# Shaping a helical minibinder for a GCN5-related N-acetyltransferase

A surface that mixes exposed leucines with charged side chains poses a double problem: a binder must cover the nonpolar patches without stranding the charges beside them. This site, on a GCN5-related N-acetyltransferase from Desulfuromonadales, is such a surface, and a 90-residue minibinder meets it with its first and third helices.

Target sequence: MDILDATVADAAEIIELQKLAFLSEALIYDDYAIPPLTQTVDDLLPDFERTTILKAVSGGKIIGSVKGCMKEGICLIGRLMVHPDFRRQGIGARLMGAIEARFDTTQAWELFTGELSLGNMRLYERLGYVVTRTESFDGSSFAVVIMSKARQQ

Starting binder: SAGRRRNWRLILEGARRVFDIALRRLRARGDRRLARRLQRAFSRFKRELLRVIGTGAYSRAADRAFDDFLDVLEEVYKNVDDLLESLRAA

Backbone model:
């Protein structure tokens, strides 16, 4: 398995993976209209110019992805996903390590995740992230959790 | 610190809510075997966590029980999401 830069040629495959990877989120939150499940290829294309997108490739297929960008001195990490059949094998940790290394001069890495996304929160905790705040949204029965890790060097 | 520290109250609340949702879905499908596995894993985690929840202290036993619960939970996701199966068939 290799972790590589994704390009616009990968956009359709990334959207397909995203639909599979976020179904567990939709099930737990009882919301099949969450942004990862409704985003189109056209919606994703600008991100290739604005963010770094990484892909985990095994057997010629994209089985994971993550993206990151700088905002006001902080690296924002998002859209971490691993194909359901490849979870719990350390691929998420490898993707996080790779995106963190791409932004290794940042003051901190920051992300958010749903409060019921237990696997992701467990992964981030093991990587040294801590919860810094919780935010509630109107019309939602759950909150999002903001997690951050300060760069040690 | 003397090891990894945990916000056990936040973790317990999230785990309980996810357990309730997942258990409901398994029972609706009649999957009694996986439901029992999930119940046992959550019960072990809750038991170990309650020993340390008020202190915030790290507990290797609670930590392992949480990981075991997450492993069973992942199996639940793979087996009860009818939409996932529909997307794979396409």
């Amino acid at each position: 398995m290799d972790i590589l830069d994704a390009t616009v040629a990968d956009a359709a495959e990334i959207i397909e993976l995203q639909k599979l990877a976020f179904l567990s989120e939709a099930l737990i939150y009882d919301d099949y209209a969450i942004p990862p499940l409704t985003q189109t290829v056209d919606d994703l294309l600008p991100d290739f110019e604005r963010t770094t997108i990484l892909k985990a490739v095994s057997g010629g297929k994209i089985i994971g992805s993550v993206k990151g960008c700088m905002k006001e001195g902080i690296c924002l990490i998002g859209r971490l996903m691993v194909h359901p059949d490849f979870r719990r094998q350390g691929i998420g940790a490898r993707l996080m390590g790779a995106i963190e290394a791409r932004f290794d001069t940042t003051q901190a890495w920051e992300l958010f995740t749903g409060e019921l996304s237990l696997g992701n929160m467990r992964l981030y905790e093991r990587l040294g992230y801590v919860v810094t705040r919780t935010e509630s949204f109107d019309g939602s029965s759950f909150a999002v959790v903001i997690m951050s890790k300060a760069r040690q060097q | 610190s003397a090891g990894r520290r945990r916000n056990w109250r936040l973790i317990l609340e999230g785990a309980r809510r996810v357990f309730d949702i997942a258990l409901r879905r398994l029972r609706a499908r009649g999957d009694r075997r996986l439901a029992r596995r999930l119940q046992r894993a959550f019960s072990r985690f809750k038991r170990e966590l309650l020993r340390v929840i008020g202190t915030g202290a790290y507990s290797r036993a609670a930590d392992r029980a949480f990981d075991d619960f997450l492993d069973v939970l992942e199996e639940v996701y793979k087996n009860v999401d009818d939409l996932l199966e529909s997307l794979r068939a396409a």

Every structure and binding effect here is a model's prediction, presumably reasonable but never measured. Each trial makes one or two swaps in the template, the best binder so far.

## Trial 1: Leu70 to Glu

Leu70, in binder helix 3, rests against the target's Leu118 and Arg122. The Glu form is predicted to perform far worse than the template. No reliable pose emerges, so the cause is uncertain, though this binder may depend on the leucine's nonpolar contact.

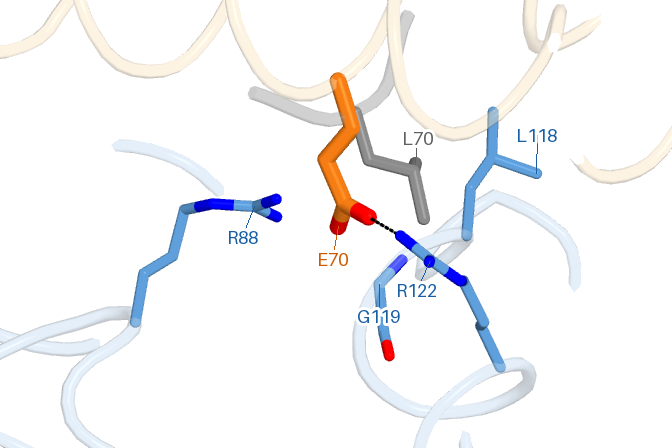
Leu70 to Glu, with the old side chain gray, the new one orange, and target Arg88, Leu118, Gly119 and Arg122 blue. Only one of the repeated predictions is pictured each time, with dashes for its possible hydrogen bonds; some don't hold up in repeat predictions, and the text doesn't count them.

## Trial 2: Gly14 to Ser

Gly14, in helix 1, only grazes the target's Glu115, Leu116 and Leu118. The modelled interaction benefits greatly from Ser, and this variant becomes the template.

Ser14 hydrogen-bonds to the backbone of target Glu115, and binder Asn7 gains a bond to the backbone of target Tyr129. A small hydroxyl side chain probably fixes the helix in position while demanding little room.

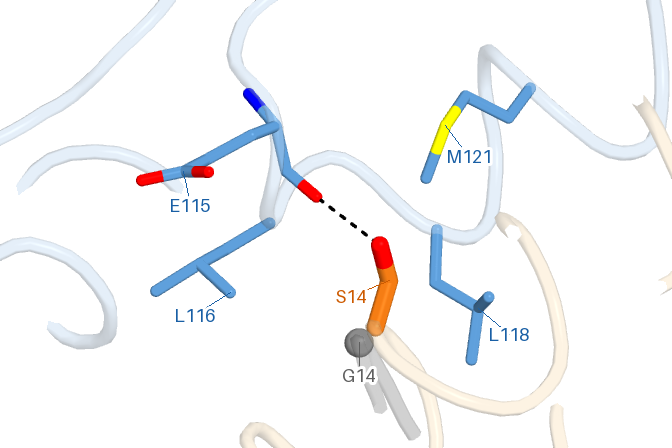
Gly14 to Ser, near target Glu115, Leu116, Leu118 and Met121.

## Trial 3: Ser14 to Arg and Glu74 to Phe

Ser14 holds the target's Glu115 backbone, while Glu74, in helix 3, lies against target Arg88 and forms a salt bridge with Arg87. With both swaps in place, predicted engagement is far poorer.

The variant finds no dependable pose. Arg may be too large for its space, and Phe gives up a charge pair; either could be responsible.

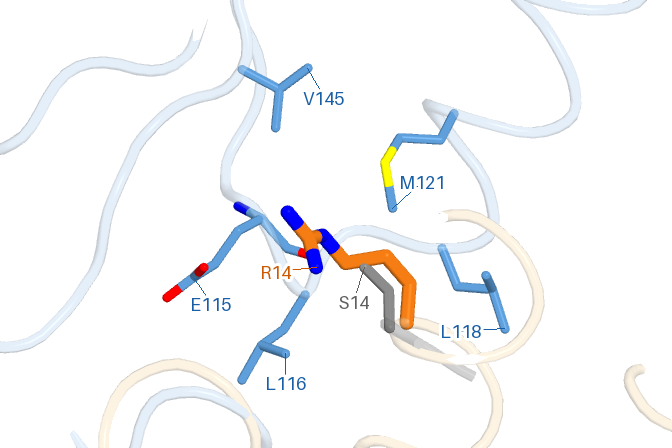
Ser14 to Arg, laid onto the earlier pose near target Glu115, Leu116 and Leu118.

## Trial 4: Arg17 to Lys and Leu70 to Ala

Arg17, in helix 1, pairs with target Glu115 and leans on Leu116. Leu70 now touches the target's Arg88, Leu118, Gly119 and Arg122. As a result of these swaps, much predicted affinity is lost.

Lys keeps the salt bridge, whereas Ala scarcely reaches target Arg88. The gap at position 70 is the likelier cause, although neither swap is isolated.

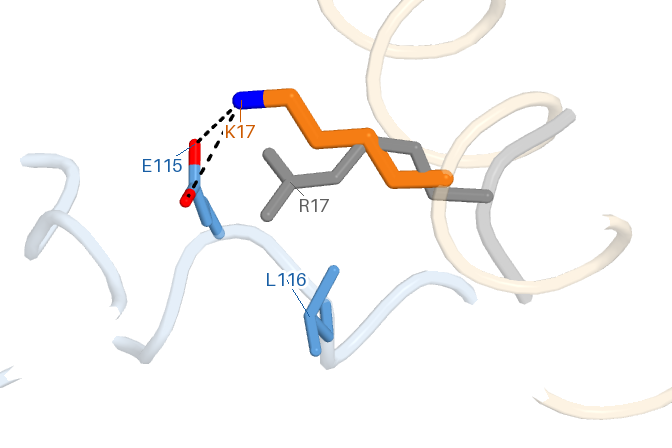
Arg17 to Lys, beside target Glu115 and Leu116.

## Trial 5: Leu10 to Ile and Leu70 to Glu

Leu10, in helix 1, lies on the target's strand residues Val131 and Val145, while Leu70 sits between target Arg88 and Arg122. This form is predicted to outperform the template, and both swaps are carried forward.

Ile10 touches only target Val131. Glu70 rests on target Arg88 and forms a salt bridge with Arg122, a plausible gain on a positive patch. The same swap failed in trial 1, so its value apparently depends on context: Ser14, Ile10 or both may steady a pose that accommodates it. The credit cannot be divided.

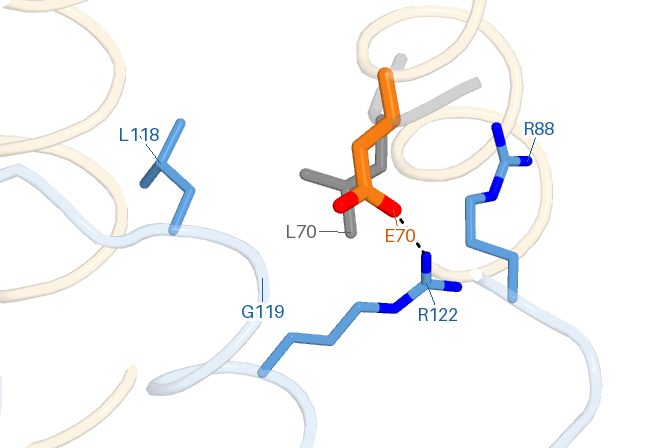
Leu70 to Glu, with target Arg88, Leu118, Gly119 and Arg122.

## Trial 6: Glu70 to Val

Glu70 contacts the target's Arg88 and Arg122. With Val, the computed interaction suffers badly.

Val touches target Gly119 and Arg122 but cannot form a salt bridge, and binder Asn7 loses its bonds to the target backbone. Val seems to offer neither the charge of Glu nor the reach of Leu.

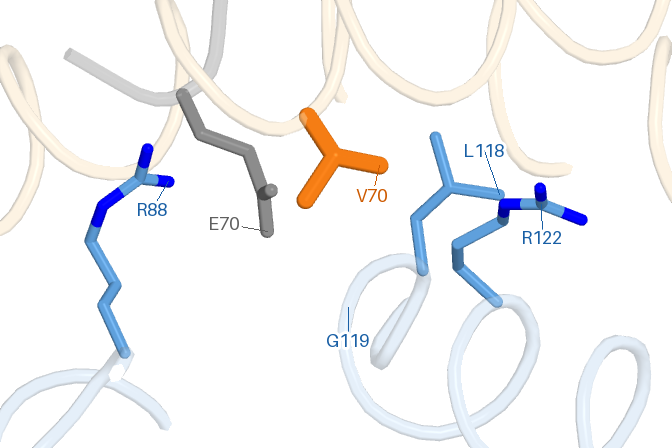
Glu70 to Val, among target Arg88, Leu118, Gly119 and Arg122.

## Trial 7: Val18 to Gly

Val18, in helix 1, covers the target's Leu116 and Leu118. With Gly in place, the target is predicted to be engaged far less well.

Gly hardly meets target Leu116. Removing the side chain probably uncovers the leucine patch, and glycine's flexibility may also loosen the helix.

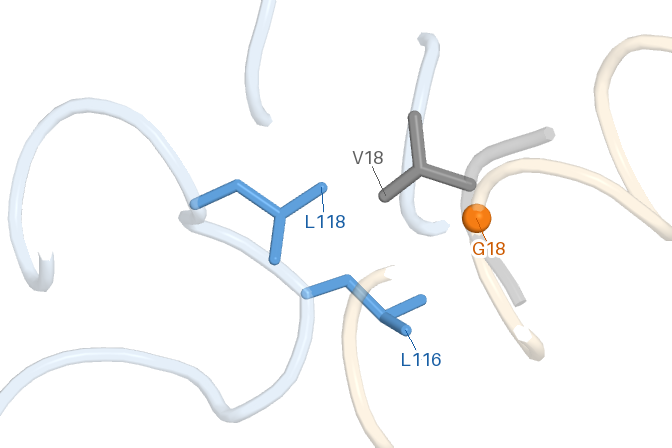
Val18 to Gly, facing target Leu116 and Leu118.

## Trial 8: Ala15 to Met and Leu84 to Phe

Ala15, in helix 1, touches target Leu118, and Leu84, in helix 3, sits against target Leu23 and Tyr32. The two swaps cost a great deal of predicted affinity.

Met reaches both target Leu116 and Leu118, but Phe only brushes Leu23. Binder Phe45 and Tyr58 enter the interface while Phe66 leaves target Leu118, suggesting that the added bulk, at one position or both, displaces the binder.

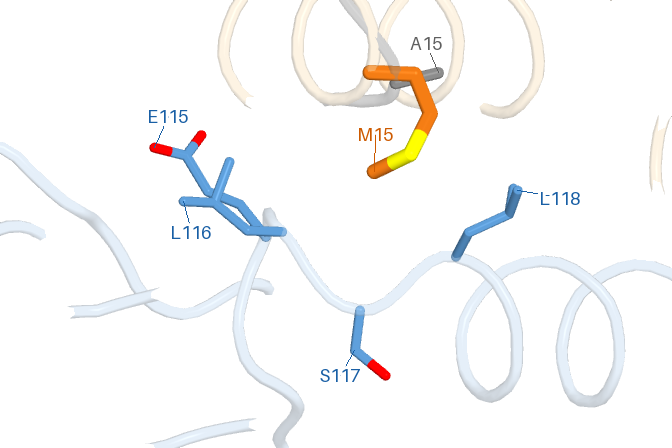
Ala15 to Met, beside target Glu115, Leu116, Ser117 and Leu118.

## Trial 9: Ser14 to Asp and Leu73 to Met

Ser14 bonds to the target's Glu115 backbone; Leu73, in helix 3, makes only marginal contact with target Leu118. The double variant performs far worse than the template in the prediction.

No convincing pose results. Asp cannot donate serine's hydrogen bond and would bring negative charge near target Glu115, but Met73 may also contribute.

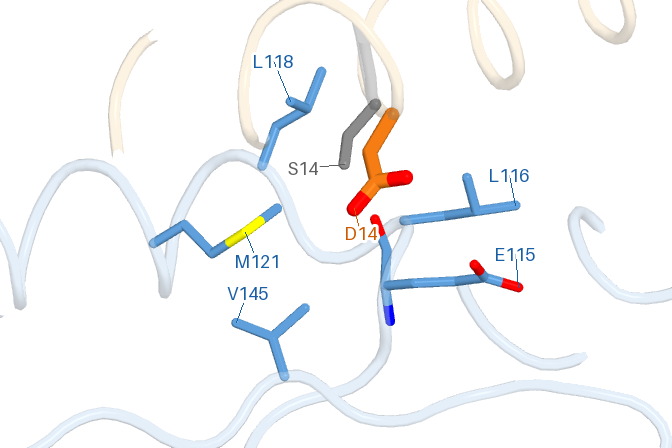
Ser14 to Asp, laid onto the earlier pose near target Glu115, Leu116 and Leu118.

## Trial 10: Asn7 to Arg

Asn7, in helix 1, lies against target Glu125 and hydrogen-bonds to the backbone of target Tyr129 and Val131. The predicted interaction suffers greatly with Arg.

Arg still touches target Glu125 but makes neither backbone bond, and binder Ile11 loses contact with target Met121. A short amide, able both to donate and to accept hydrogen bonds, appears to suit this exposed backbone better.

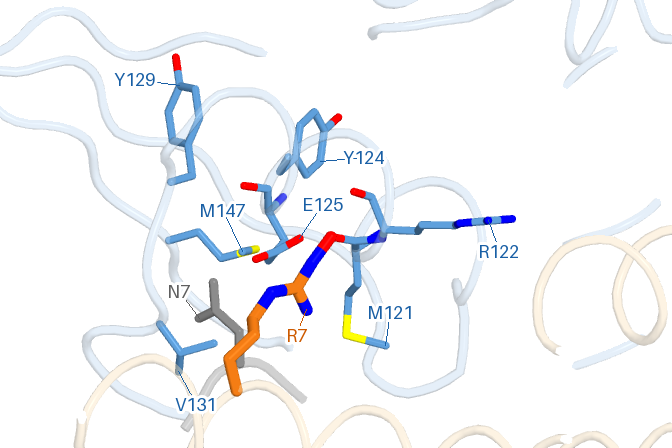
Asn7 to Arg, near target Glu125, Tyr129 and Val131.

## Trial 11: Asp67 to His and Leu84 to Trp

Asp67, in helix 3, forms salt bridges with the target's Arg88 and Arg122, while Leu84 meets target Leu23 and Tyr32. With His and Trp in place, modelled engagement is much weaker.

His still contacts both arginines, but without the salt bridges. Trp lies on target Lys19, Leu20 and Leu23, leaving Tyr32. Lost charge pairing is a plausible cause, though the larger ring may share the blame.

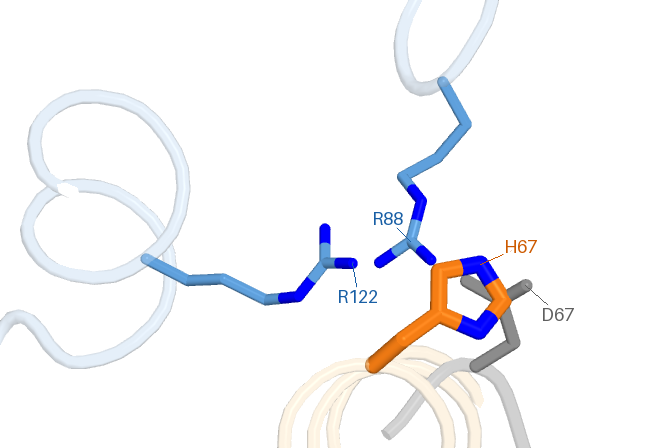
Asp67 to His, with target Arg88 and Arg122.

## Trial 12: Phe66 to Trp

Phe66, in helix 3, rests on the target's Leu118 and Arg122. As a result of this swap, predicted affinity falls sharply.

Trp keeps both contacts and adds target Met121 and Glu125. The contacts do not explain the loss, and show that touching more of the target need not help.

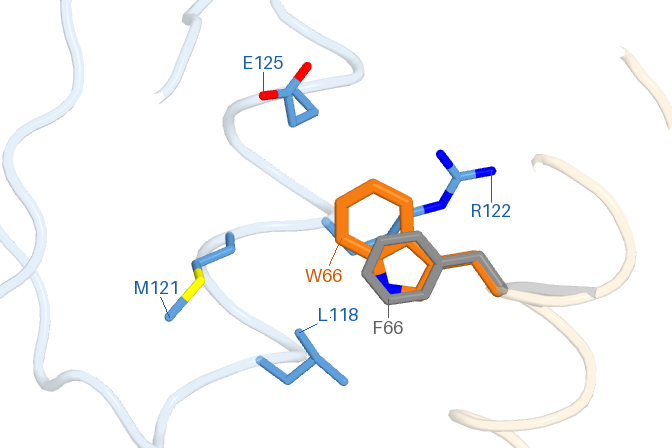
Phe66 to Trp, with the old binder laid onto the new pose beside target Leu118, Met121, Arg122 and Glu125.

## Trial 13: Arg17 to Leu

Arg17 forms a salt bridge with target Glu115 and lies against Leu116. The Leu form is predicted to perform about on a par with the template, which stays unchanged.

Leu touches both residues without the charge pair, and binder Glu70 gains a salt bridge to target Arg88. The bridge at position 17 seems dispensable, perhaps because packing or the new pairing compensates.

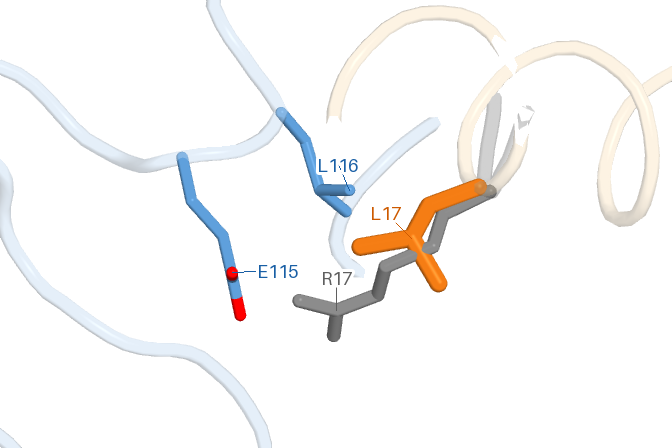
Arg17 to Leu, beside target Glu115 and Leu116.

## Trial 14: Glu70 to Lys

Glu70 lies on target Arg88 and pairs with Arg122. The modelled interaction suffers severely with Lys.

The variant has no trustworthy pose. A positive charge between two target arginines is probably repelled.

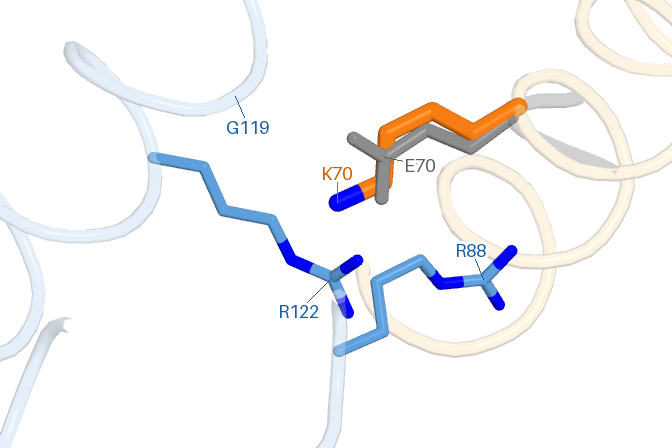
Glu70 to Lys, laid onto the earlier pose near target Arg88, Gly119 and Arg122.

## Trial 15: Arg88 to Leu

The binder's own Arg88, near the end of helix 3, only skims the target's Glu16 and Leu20. With Leu in place, the target is predicted to be engaged less well than by the template.

Leu gains contact with target Leu23, which does not account for the decline. Weak attraction between the arginine and target Glu16 may have been useful.

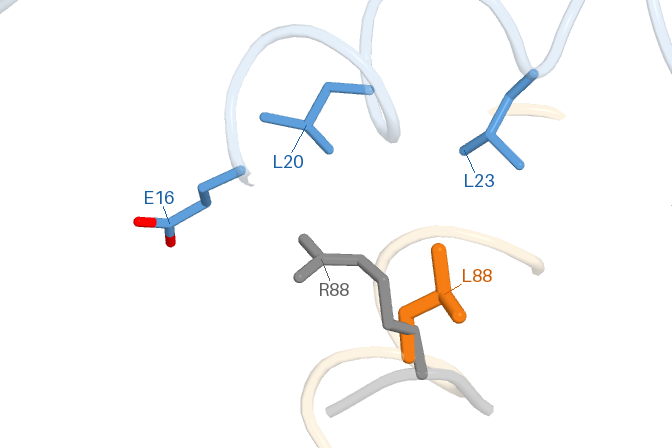
Binder Arg88 to Leu, near target Glu16, Leu20 and Leu23.

## Trial 16: Ser14 to Pro and Arg88 to Val

Ser14 bonds to the backbone of target Glu115, and binder Arg88 lies loosely by target Glu16 and Leu20. With these swaps, much of the expected affinity is lost.

Pro only grazes the target, Val makes no stable contact, and binder Asn7 loses its backbone bonds. Proline lacks the hydroxyl and tends to distort helices, making it the likelier cause, although Val may contribute.

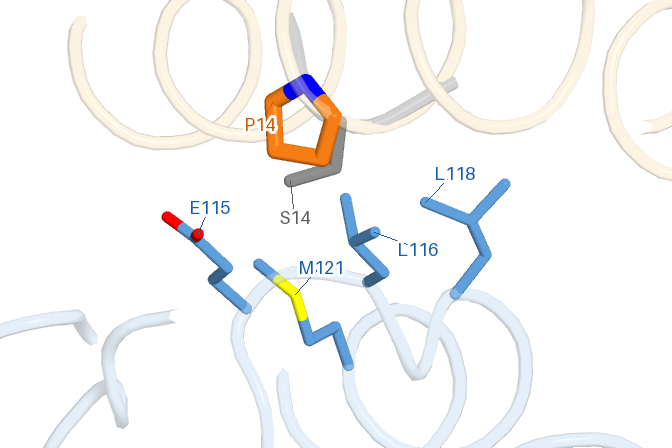
Ser14 to Pro, near target Glu115, Leu116, Leu118 and Met121.

## What the target wants

The best design comes from trial 5 and carries Leu10 to Ile, Gly14 to Ser and Leu70 to Glu. It is predicted to bind far better than the starting binder, with a confidently modelled interface.

Final binder: SAGRRRNWRIILESARRVFDIALRRLRARGDRRLARRLQRAFSRFKRELLRVIGTGAYSRAADRAFDDFEDVLEEVYKNVDDLLESLRAA

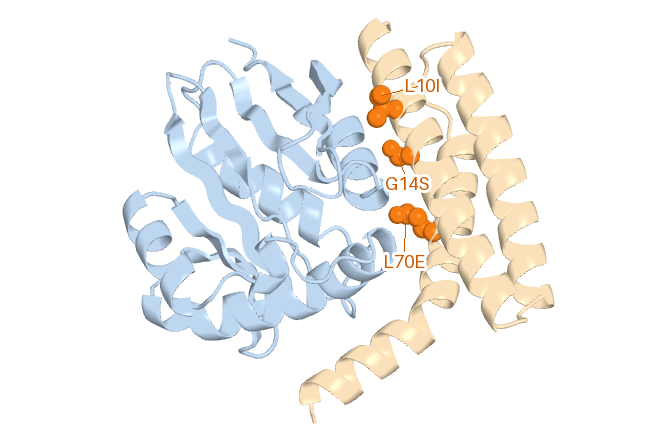
The final complex, with the target pale blue, the binder pale orange and the side chains that differ from the start as orange spheres.

On helix 1, the predictions favor short polar side chains that bond to the target's backbone: Ser14 to target Glu115, and Asn7 to target Tyr129 and Val131. They also favor nonpolar cover for target Leu116 and Leu118, supplied by binder Ala15, Val18 and Phe66. Position 17 accepts either Arg or Leu.

On helix 3, they favor acidic side chains facing target Arg88 and Arg122. Binder Asp63, Asp67, Glu70, Asp71 and Glu74 fill this role, although Glu70 succeeds only alongside Ser14 and Ile10. Farther along, binder Tyr77, Val80 and Leu84 cover the target's Leu23, Leu27, Ile28 and Tyr32.

The predictions disfavor Lys or Val at binder position 70, Arg at 7, Gly at 18, Trp at 66 and Leu at 88. Replacing Ser14 or enlarging Ala15 or Leu84 also looks risky, though that evidence comes only from paired swaps.